The target is ribosome-binding factor A from unclassified Candidatus Dependentiae.

Target sequence: MRSTVQDIKRRQKESLLYREISKLFLEVALDNPGFQSLFINKVVLSPDKGLCTVYFYSPKGIDFFKTQLEALKLFKPSLRKALSQTINSRRVPQIVFAFDSQLEKQEHIEQLLDQIKQEND

Starting nanobody, numbered sequentially along the chain: EVQLVESGGGLVQPGGSLRLSCAASGYTSDINIMGWYRQAPGKGREFVAAINNVGGTNYADSVKGRFTISRDNSKNTVYLQMNSLRAEDTAVYYCAAKDYYGSYYDYWGQGTQVTVSS

Backbone model:
């Protein structure tokens, strides 16, 4: 049986994490020029709230994101410490950084739909 | 429901400047990213710039250094300052908004025409 209360609480925690992680990232980006070309699109919390995936986007693409991964990993301990002070410190989720390619593909999906419409005309 | 209304488009000479505005209204509390896309005649929609709810920005390479996105948090309004305009900047400019839960821009304005011509 699905729990609506647990889903609502997870979504509320995702929005809090997005705001707090984005604030911390913006501060760290002041000292890390490569981070200034990265943009946090969303944060996804696993159903058990144990894993937090931070999705980045950059118009420079996934290869640029990969060049920043080692620096991002160095940000992770300070991020976890700051989060423990902001959210319930009993459990801070594991943090994973990923690239969000879905924003890049939005236009491609719309173009495919337009093509299908033209073929059916 | 979120409504987006663009303004500030028009005709401008090469090298000129324009400032676009996008006012958001309705249930805006879940919006985490606002941005601008553009579409030239016969071409697909193209990313221009985005700003998140803590002031982080991102730009397409083709506009970096010439365009600046900003927001007025008190008015739920996002601006695009366009400097050093070129003919290839001619397009309909669309404001777009995304909520915390999606990967897609679900809300779009009607568009405002920008024409760069001698």
């Amino acid at each position: 049986m699905r729990s609506t209360v647990q889903d609502i609480k997870r979504r509320q925690k995702e929005s809090l994490l997005y705001r707090e992680i984005s604030k911390l990232f913006l501060e760290v980006a002041l000292d890390n020029p490569g981070f200034q070309s990265l943009f946090i699109n969303k944060v996804v919390l696993s159903p058990d709230k144990g894993l937090c995936t931070v999705y980045f986007y950059s118009p420079k693409g996934i290869d640029f994101f990969k060049t920043q991964l080692e620096a991002l990993k160095l940000f992770k301990p300070s991020l976890r410490k700051a989060l423990s002070q902001t959210i319930n410190s009993r459990r801070v989720p594991q943090i994973v950084f990923a690239f969000d390619s879905q924003l890049e593909k939005q236009e491609h999906i719309e173009q495919l739909l337009d093509q299908i419409k033209q073929e059916n005309d | 429901e979120v409504q987006l209304v663009e303004s500030g488009g028009g005709l401008v000479q090469p090298g000129g400047s324009l400032r676009l505005s996008c006012a958001a209204s309705g249930y805006t509390s879940d919006i985490n990213i606002m941005g601008w896309y553009r579409q030239a005649p016969g071409k697909g929609r193209e990313f221009v710039a985005a700003i998140n709810n803590v002031g982080g920005t991102n730009y397409a390479d083709s506009v970096k250094g010439r365009f600046t996105i900003s927001r007025d948090n008190s008015k739920n309004t996002v601006y695009l300052q366009m400097n050093s305009l070129r003919a290839e900047d001619t397009a309909v400019y669309y404001c777009a908004a995304k909520d915390y839960y999606g990967s897609y821009y679900d809300y779009w304005g009607q568009g405002t025409q920008v024409t760069v011509s001698s």

All structures and changes in binding described here are computational predictions, and none has been checked by measurement.

The first trial puts methionine in place of Asn52 in the binder's CDR2, and is predicted to weaken binding. Asn52 rests against target Phe39, while the variant cannot be placed reliably on the target. A longer side chain may fit poorly here. The starting design remains the parent, the best design so far and the basis for the next trial.

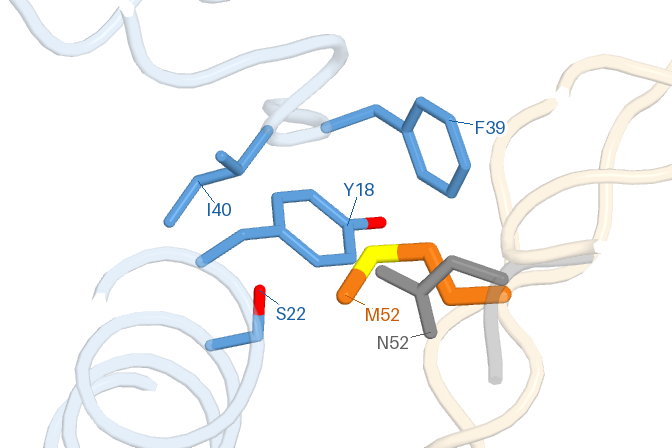
Methionine in place of Asn52, with the old side chain gray, the new one orange, and target Tyr18, Ser22 and Phe39 blue. In every panel, a dashed line is a polar contact in that particular model; the discussion ignores those that don't recur across predictions.

Serine in place of Gly56, also in CDR2, gives a predicted loss and is dropped. The glycine only grazes target Leu26 and Phe39, and the serine's contacts are uncertain. A small hydroxyl group probably offers little to these hydrophobic neighbours.

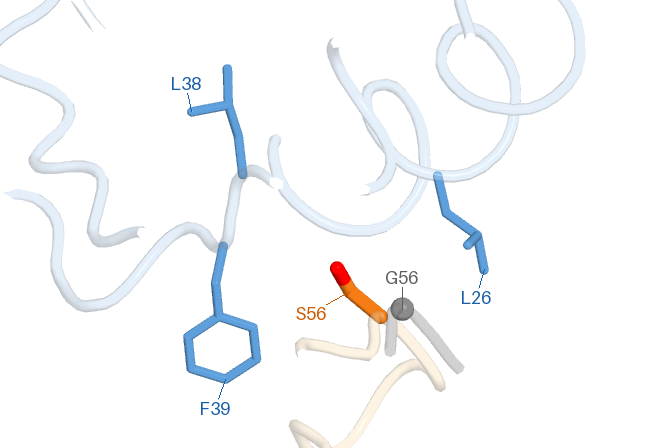
Serine in place of Gly56, beside target Leu26, Leu38 and Phe39.

Valine in place of Ile51 and tyrosine in place of Asn52, made together in CDR2, are predicted to be very damaging. In the parent, Ile51 skims target Phe39 and Asn52 lies against it. The variant yields no dependable complex. Crowding by the tyrosine ring would fit the methionine result, but the two substitutions cannot be judged separately, and neither is kept.

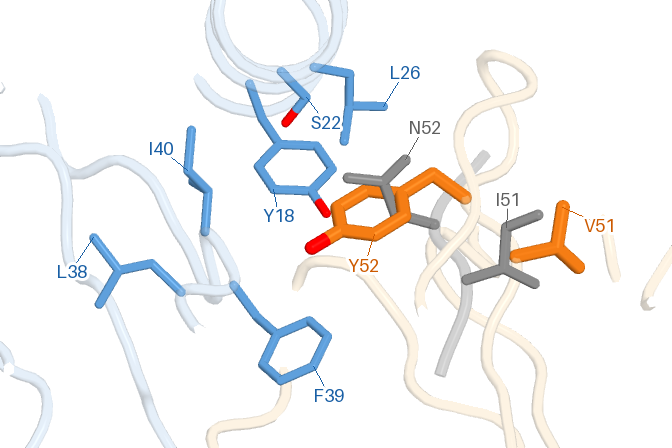
Valine in place of Ile51 and tyrosine in place of Asn52, near target Tyr18, Ser22 and Phe39.

In CDR3, tryptophan in place of Tyr105 is predicted to be tolerated, with binding about the same. The backbone hydrogen bond to target Gln106 survives, and packing shifts from target Leu103 to Gln106. Elsewhere, binder Asp61 gains a salt bridge to target Lys60, while hydrogen bonds to target Asn41 and Lys42 disappear. These changes may cancel, and Tyr105 stays.

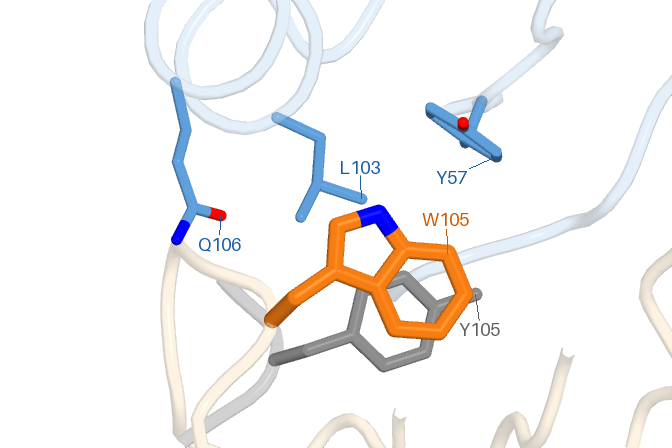
Tryptophan in place of Tyr105, with target Tyr57, Leu103 and Gln106.

Lysine in place of Asn32, in CDR1, brings a large predicted loss and is discarded. Asn32 contacts target Tyr18 and hydrogen-bonds to the backbone of target Asn41. The variant's binding geometry is unresolved, though a positive charge may be unwelcome near target Lys42.

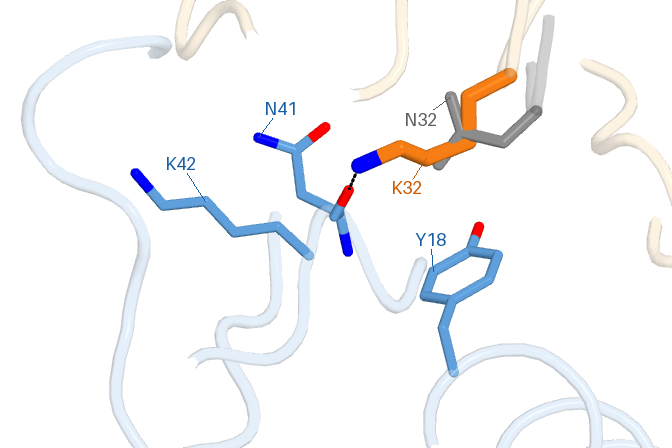
Lysine in place of Asn32, near target Tyr18, Asn41 and Lys42.

The next trial combines leucine in place of Gly56 in CDR2 with asparagine in place of Tyr101 in CDR3, and predicted binding is stronger. Leu56 reaches target Phe25, Phe39 and Ile40, a hydrophobic patch that glycine has no side chain to cover. Asn101 gives up the tyrosine's packing against target Arg11 and only brushes Arg11 and Lys42. Binder Asn52 also gains hydrogen bonds to target Tyr18 and Ser22. Burial of the patch is a plausible contribution, but neither substitution is tested alone. Both enter the new parent.

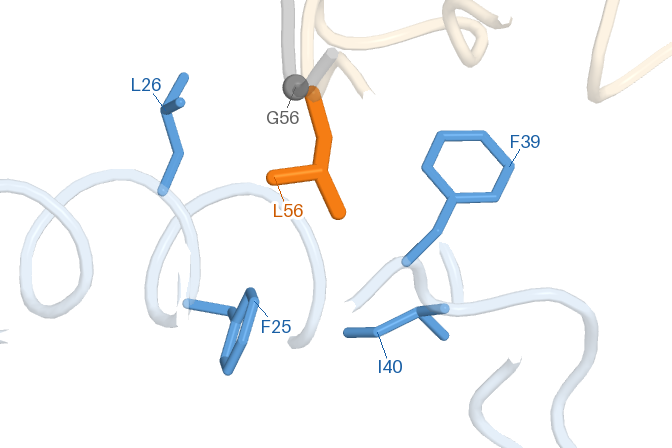
Leucine in place of Gly56, with target Phe25, Leu26, Phe39 and Ile40.

Lysine in place of Tyr104, in CDR3, leaves predicted binding about level. The tyrosine hydrogen-bonds to target Gln102 and lies against both it and Gln106, whereas lysine keeps only the Gln106 contact. The ring and its hydrogen bond therefore seem dispensable, but without a gain the parent stands.

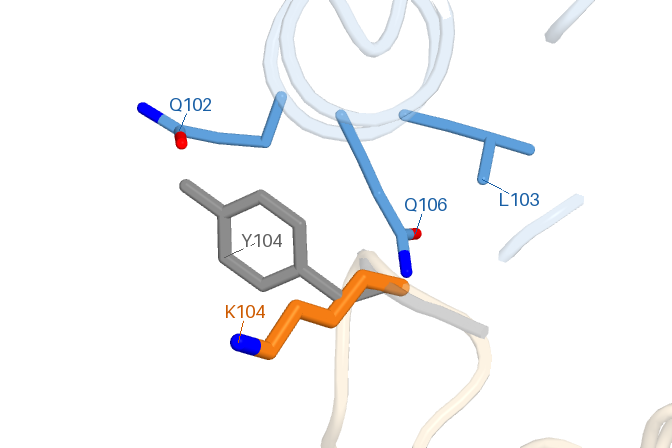
Lysine in place of Tyr104, beside target Gln102, Leu103 and Gln106.

Aspartate in place of the neighbouring Ser103 is predicted to be neutral. The serine hydrogen-bonds to target Lys42 and Asp100, and through its backbone to target Asn41. Aspartate exchanges this network for a salt bridge with Lys42, apparently an even trade, and is not adopted.

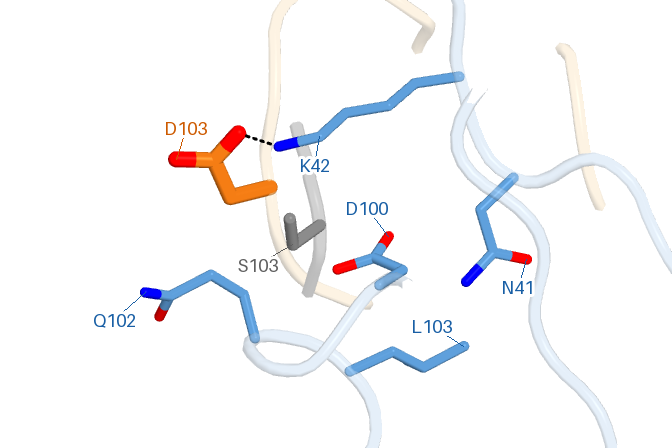
Aspartate in place of Ser103, with target Asn41, Lys42, Asp100 and Gln102.

Glutamate in place of Ser103 is predicted to be tolerated, without benefit. The longer acid also trades the serine's network for a salt bridge to target Lys42, and adds a backbone hydrogen bond to target Gln102. Charge pairing seems to offer no more here than the small hydroxyl does, so Ser103 remains.

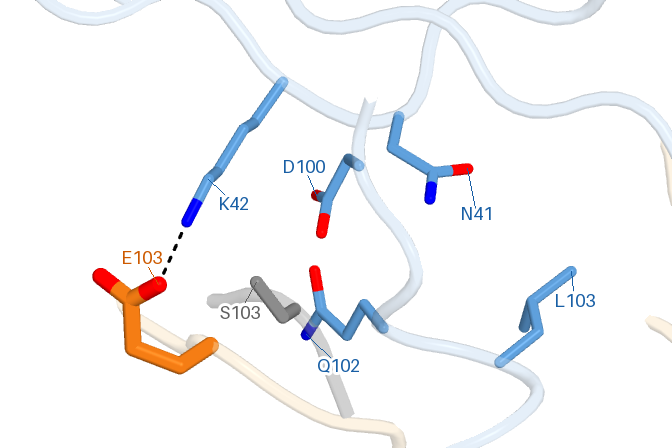
Glutamate in place of Ser103, with target Asn41, Lys42, Asp100 and Gln102.

Aspartate in place of Asn52, in CDR2, is predicted to weaken binding sharply. In this parent, Asn52 hydrogen-bonds to target Tyr18 and Ser22 while sitting against Tyr18 and Phe39. No trustworthy arrangement emerges for the variant. Since aspartate is nearly the same size, the likely costs are the loss of the amide's hydrogen-bond donor and a charge buried beside aromatic rings. Asn52 is retained.

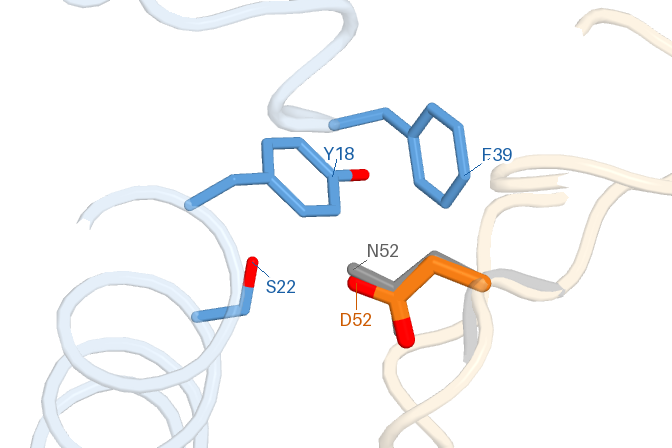
Aspartate in place of Asn52, overlaid on the parent's pose with target Tyr18, Ser22 and Phe39.

Proline in place of Ala50, in CDR2, is predicted to be advantageous. Both residues pack against target Phe39. Binder framework residue Phe47 gains contact with target Tyr57, while hydrogen bonds to target Ser37 and Gln106 are lost. The contacts do not clearly explain the result, although proline may steady the backbone in a useful shape. Pro50 is carried forward.

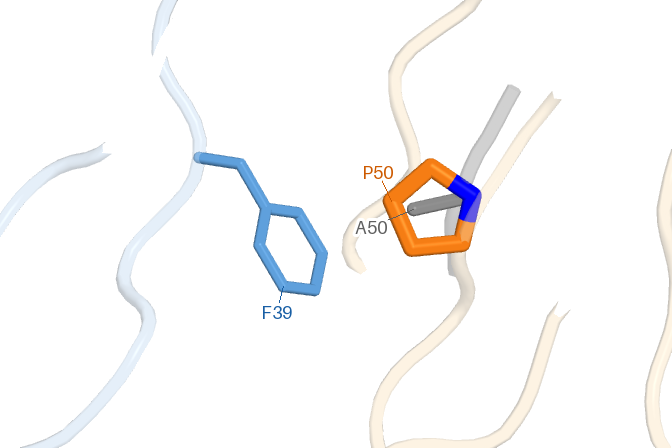
Proline in place of Ala50, beside target Phe39.

With methionine in place of Asn32, in CDR1, predicted binding is stronger. By now the asparagine's only contact is with target Tyr18, which methionine preserves, and binder Tyr100 gains packing against target Glu14. A flexible, uncharged side chain may suit the aromatic ring better than an amide, which suggests that the earlier lysine suffers from its charge more than its length. Met32 joins the parent.

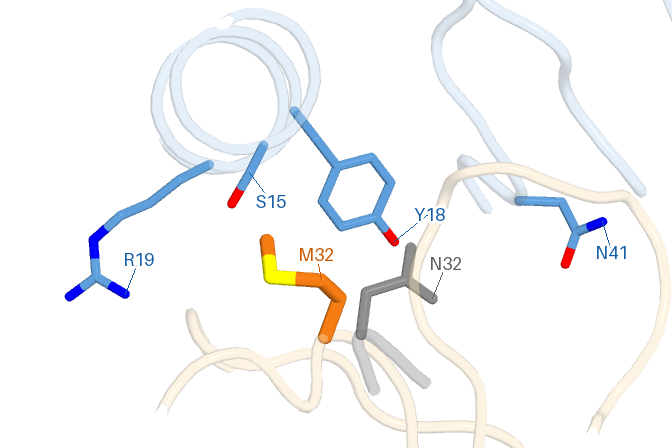
Methionine in place of Asn32, near target Ser15, Tyr18, Arg19 and Asn41.

Proline in place of Ile51, in CDR2, produces a large predicted loss and is set aside. Either residue makes only glancing contact with target Phe39, but the surroundings change. Binder Ile33 loses its packing against Phe39, and binder Asn52 loses its hydrogen bond and packing with target Tyr18. New contacts elsewhere evidently do not compensate. Ile51 probably supports the loop that positions these residues.

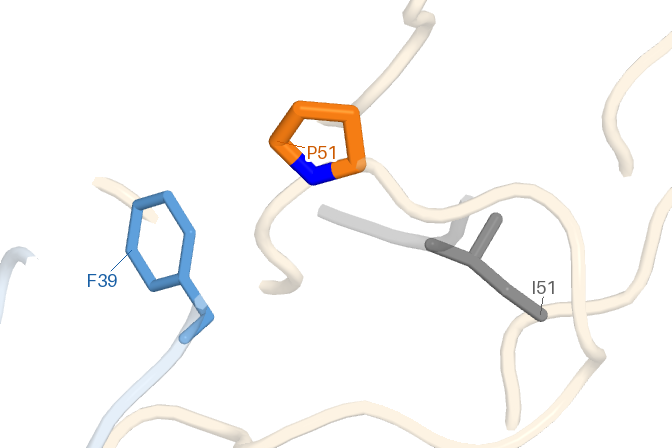
Proline in place of Ile51, with target Phe39.

Glycine in place of Ile51 is predicted to be severely damaging. It makes no persistent contact with the target. Binder Ile33 again parts from target Phe39, and Asn52 loses its hydrogen bonds to target Tyr18 and Ser22, although binder Phe47 and Asn58 gain contacts. Similar outcomes with a rigid and a flexible replacement suggest that the isoleucine's bulk matters structurally. It stays in the parent.

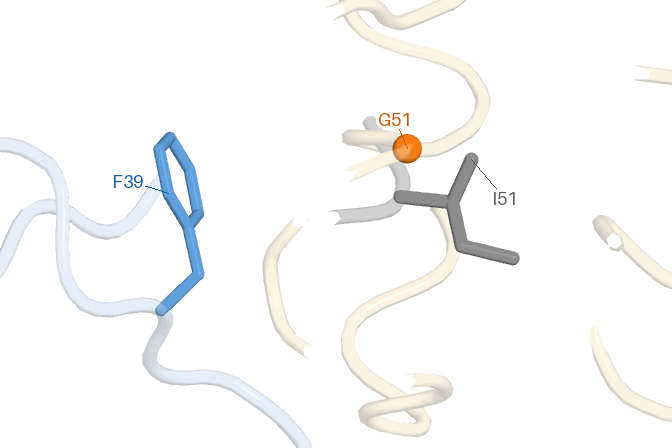
Glycine in place of Ile51, with target Phe39.

Aspartate in place of Asn53 in CDR2, together with proline in place of Lys98 in CDR3, makes predicted binding far weaker. Asn53 has only marginal contact with target Tyr18, while Lys98 hydrogen-bonds to the backbone of target Asn41. The variant's placement is too uncertain to interpret. Proline could remove that bond and distort CDR3, or the new acid could be unfavourable. Neither is kept.

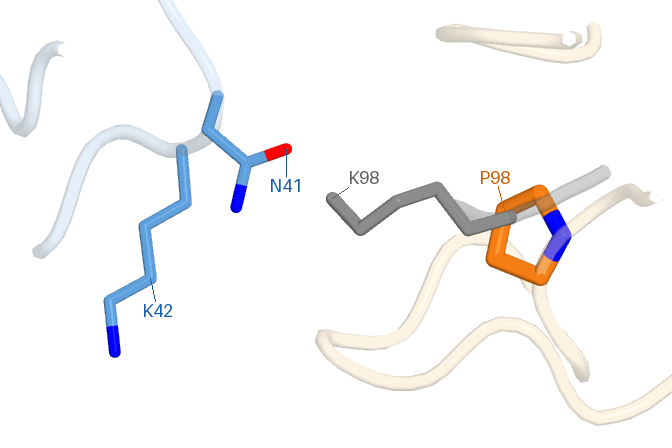
Proline in place of Lys98, overlaid on the parent's pose with target Asn41 and Lys42.

Arginine in place of Gly102, in CDR3, is predicted to strengthen binding. Like glycine, it scarcely meets target Asn41 and Lys42. The new contacts arise elsewhere: binder Met32 reaches target Arg19, Leu56 reaches target Leu26, and Lys98 adds a hydrogen bond to target Asn41. The benefit thus appears indirect, perhaps because replacing glycine restricts the loop. Arg102 becomes part of the parent.

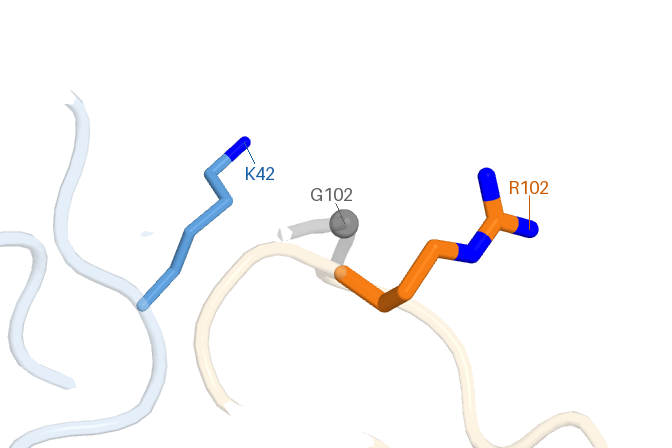
Arginine in place of Gly102, near target Lys42.

Phenylalanine in place of Tyr100 and glycine in place of Ser103, both in CDR3, give a large predicted loss. Phe100 still lies against target Glu14 and Ser15, but lacks the tyrosine's contact with target Tyr18 and its hydrogen bonds to target Glu14 and the backbones of Arg11 and Val43. Gly103 loses the serine's bonds to target Asn41, Lys42 and Asp100. Removing both hydroxyls probably loosens the loop's polar anchoring, though the share of each is unknown. The parent is unchanged.

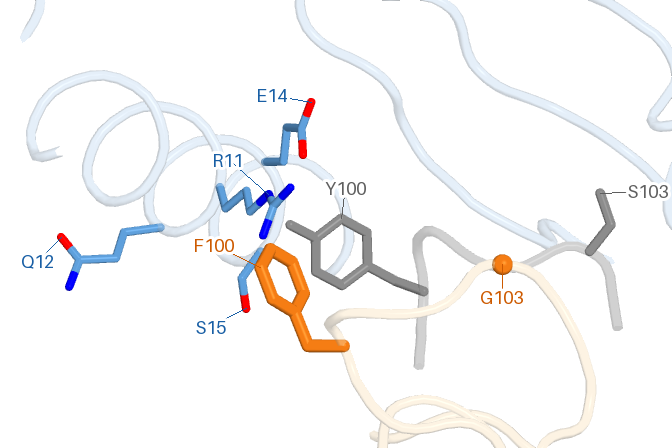
Phenylalanine in place of Tyr100 and glycine in place of Ser103, with the parent overlaid on the new pose near target Arg11, Glu14 and Ser15.

The best design carries Met32, Pro50, Leu56, Asn101 and Arg102. Its predicted binding is far stronger than that of the starting nanobody, and its interface is modelled with confidence.

Final sequence: EVQLVESGGGLVQPGGSLRLSCAASGYTSDIMIMGWYRQAPGKGREFVAPINNVGLTNYADSVKGRFTISRDNSKNTVYLQMNSLRAEDTAVYYCAAKDYNRSYYDYWGQGTQVTVSS

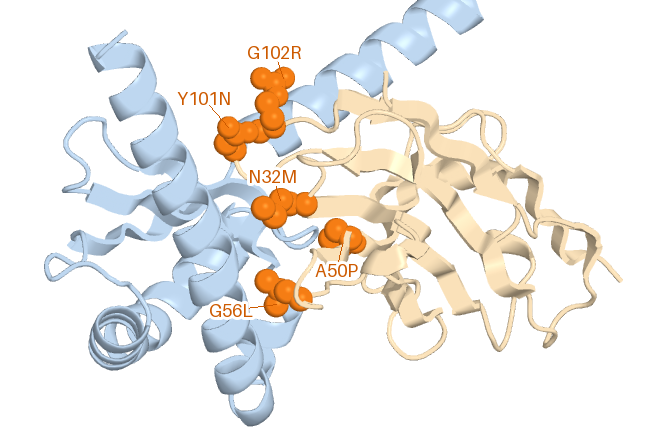
The final complex, with the target pale blue, the binder pale orange and the substituted side chains as orange spheres.

The predictions favor a binder that covers the target's surface around Phe39 and Tyr18. Binder Ile33 and Pro50 meet Phe39, Leu56 extends the hydrophobic cover to target Phe25, Leu26 and Ile40, and an uncharged methionine at position 32 lies against target Tyr18 and Arg19. Among them, binder position 52 does best as a compact, neutral asparagine that hydrogen-bonds to target Tyr18 and Ser22, with Ile51 apparently supporting the loop.

In CDR3, the predictions favor keeping the hydrogen bonds of Lys98, Tyr100 and Ser103 to target Glu14 and the strand from Asn41 to Val43, although the losses there come from paired substitutions. Arginine is preferred to glycine at binder position 102, while acids at 103, lysine at 104 and tryptophan at 105 are tolerated without gain. The changes to avoid, on these predictions, are bulk or negative charge at 52, lysine at 32, serine at 56, proline or glycine at 51, aspartate at 53 combined with proline at 98, and removal of the hydroxyls at 100 and 103 together.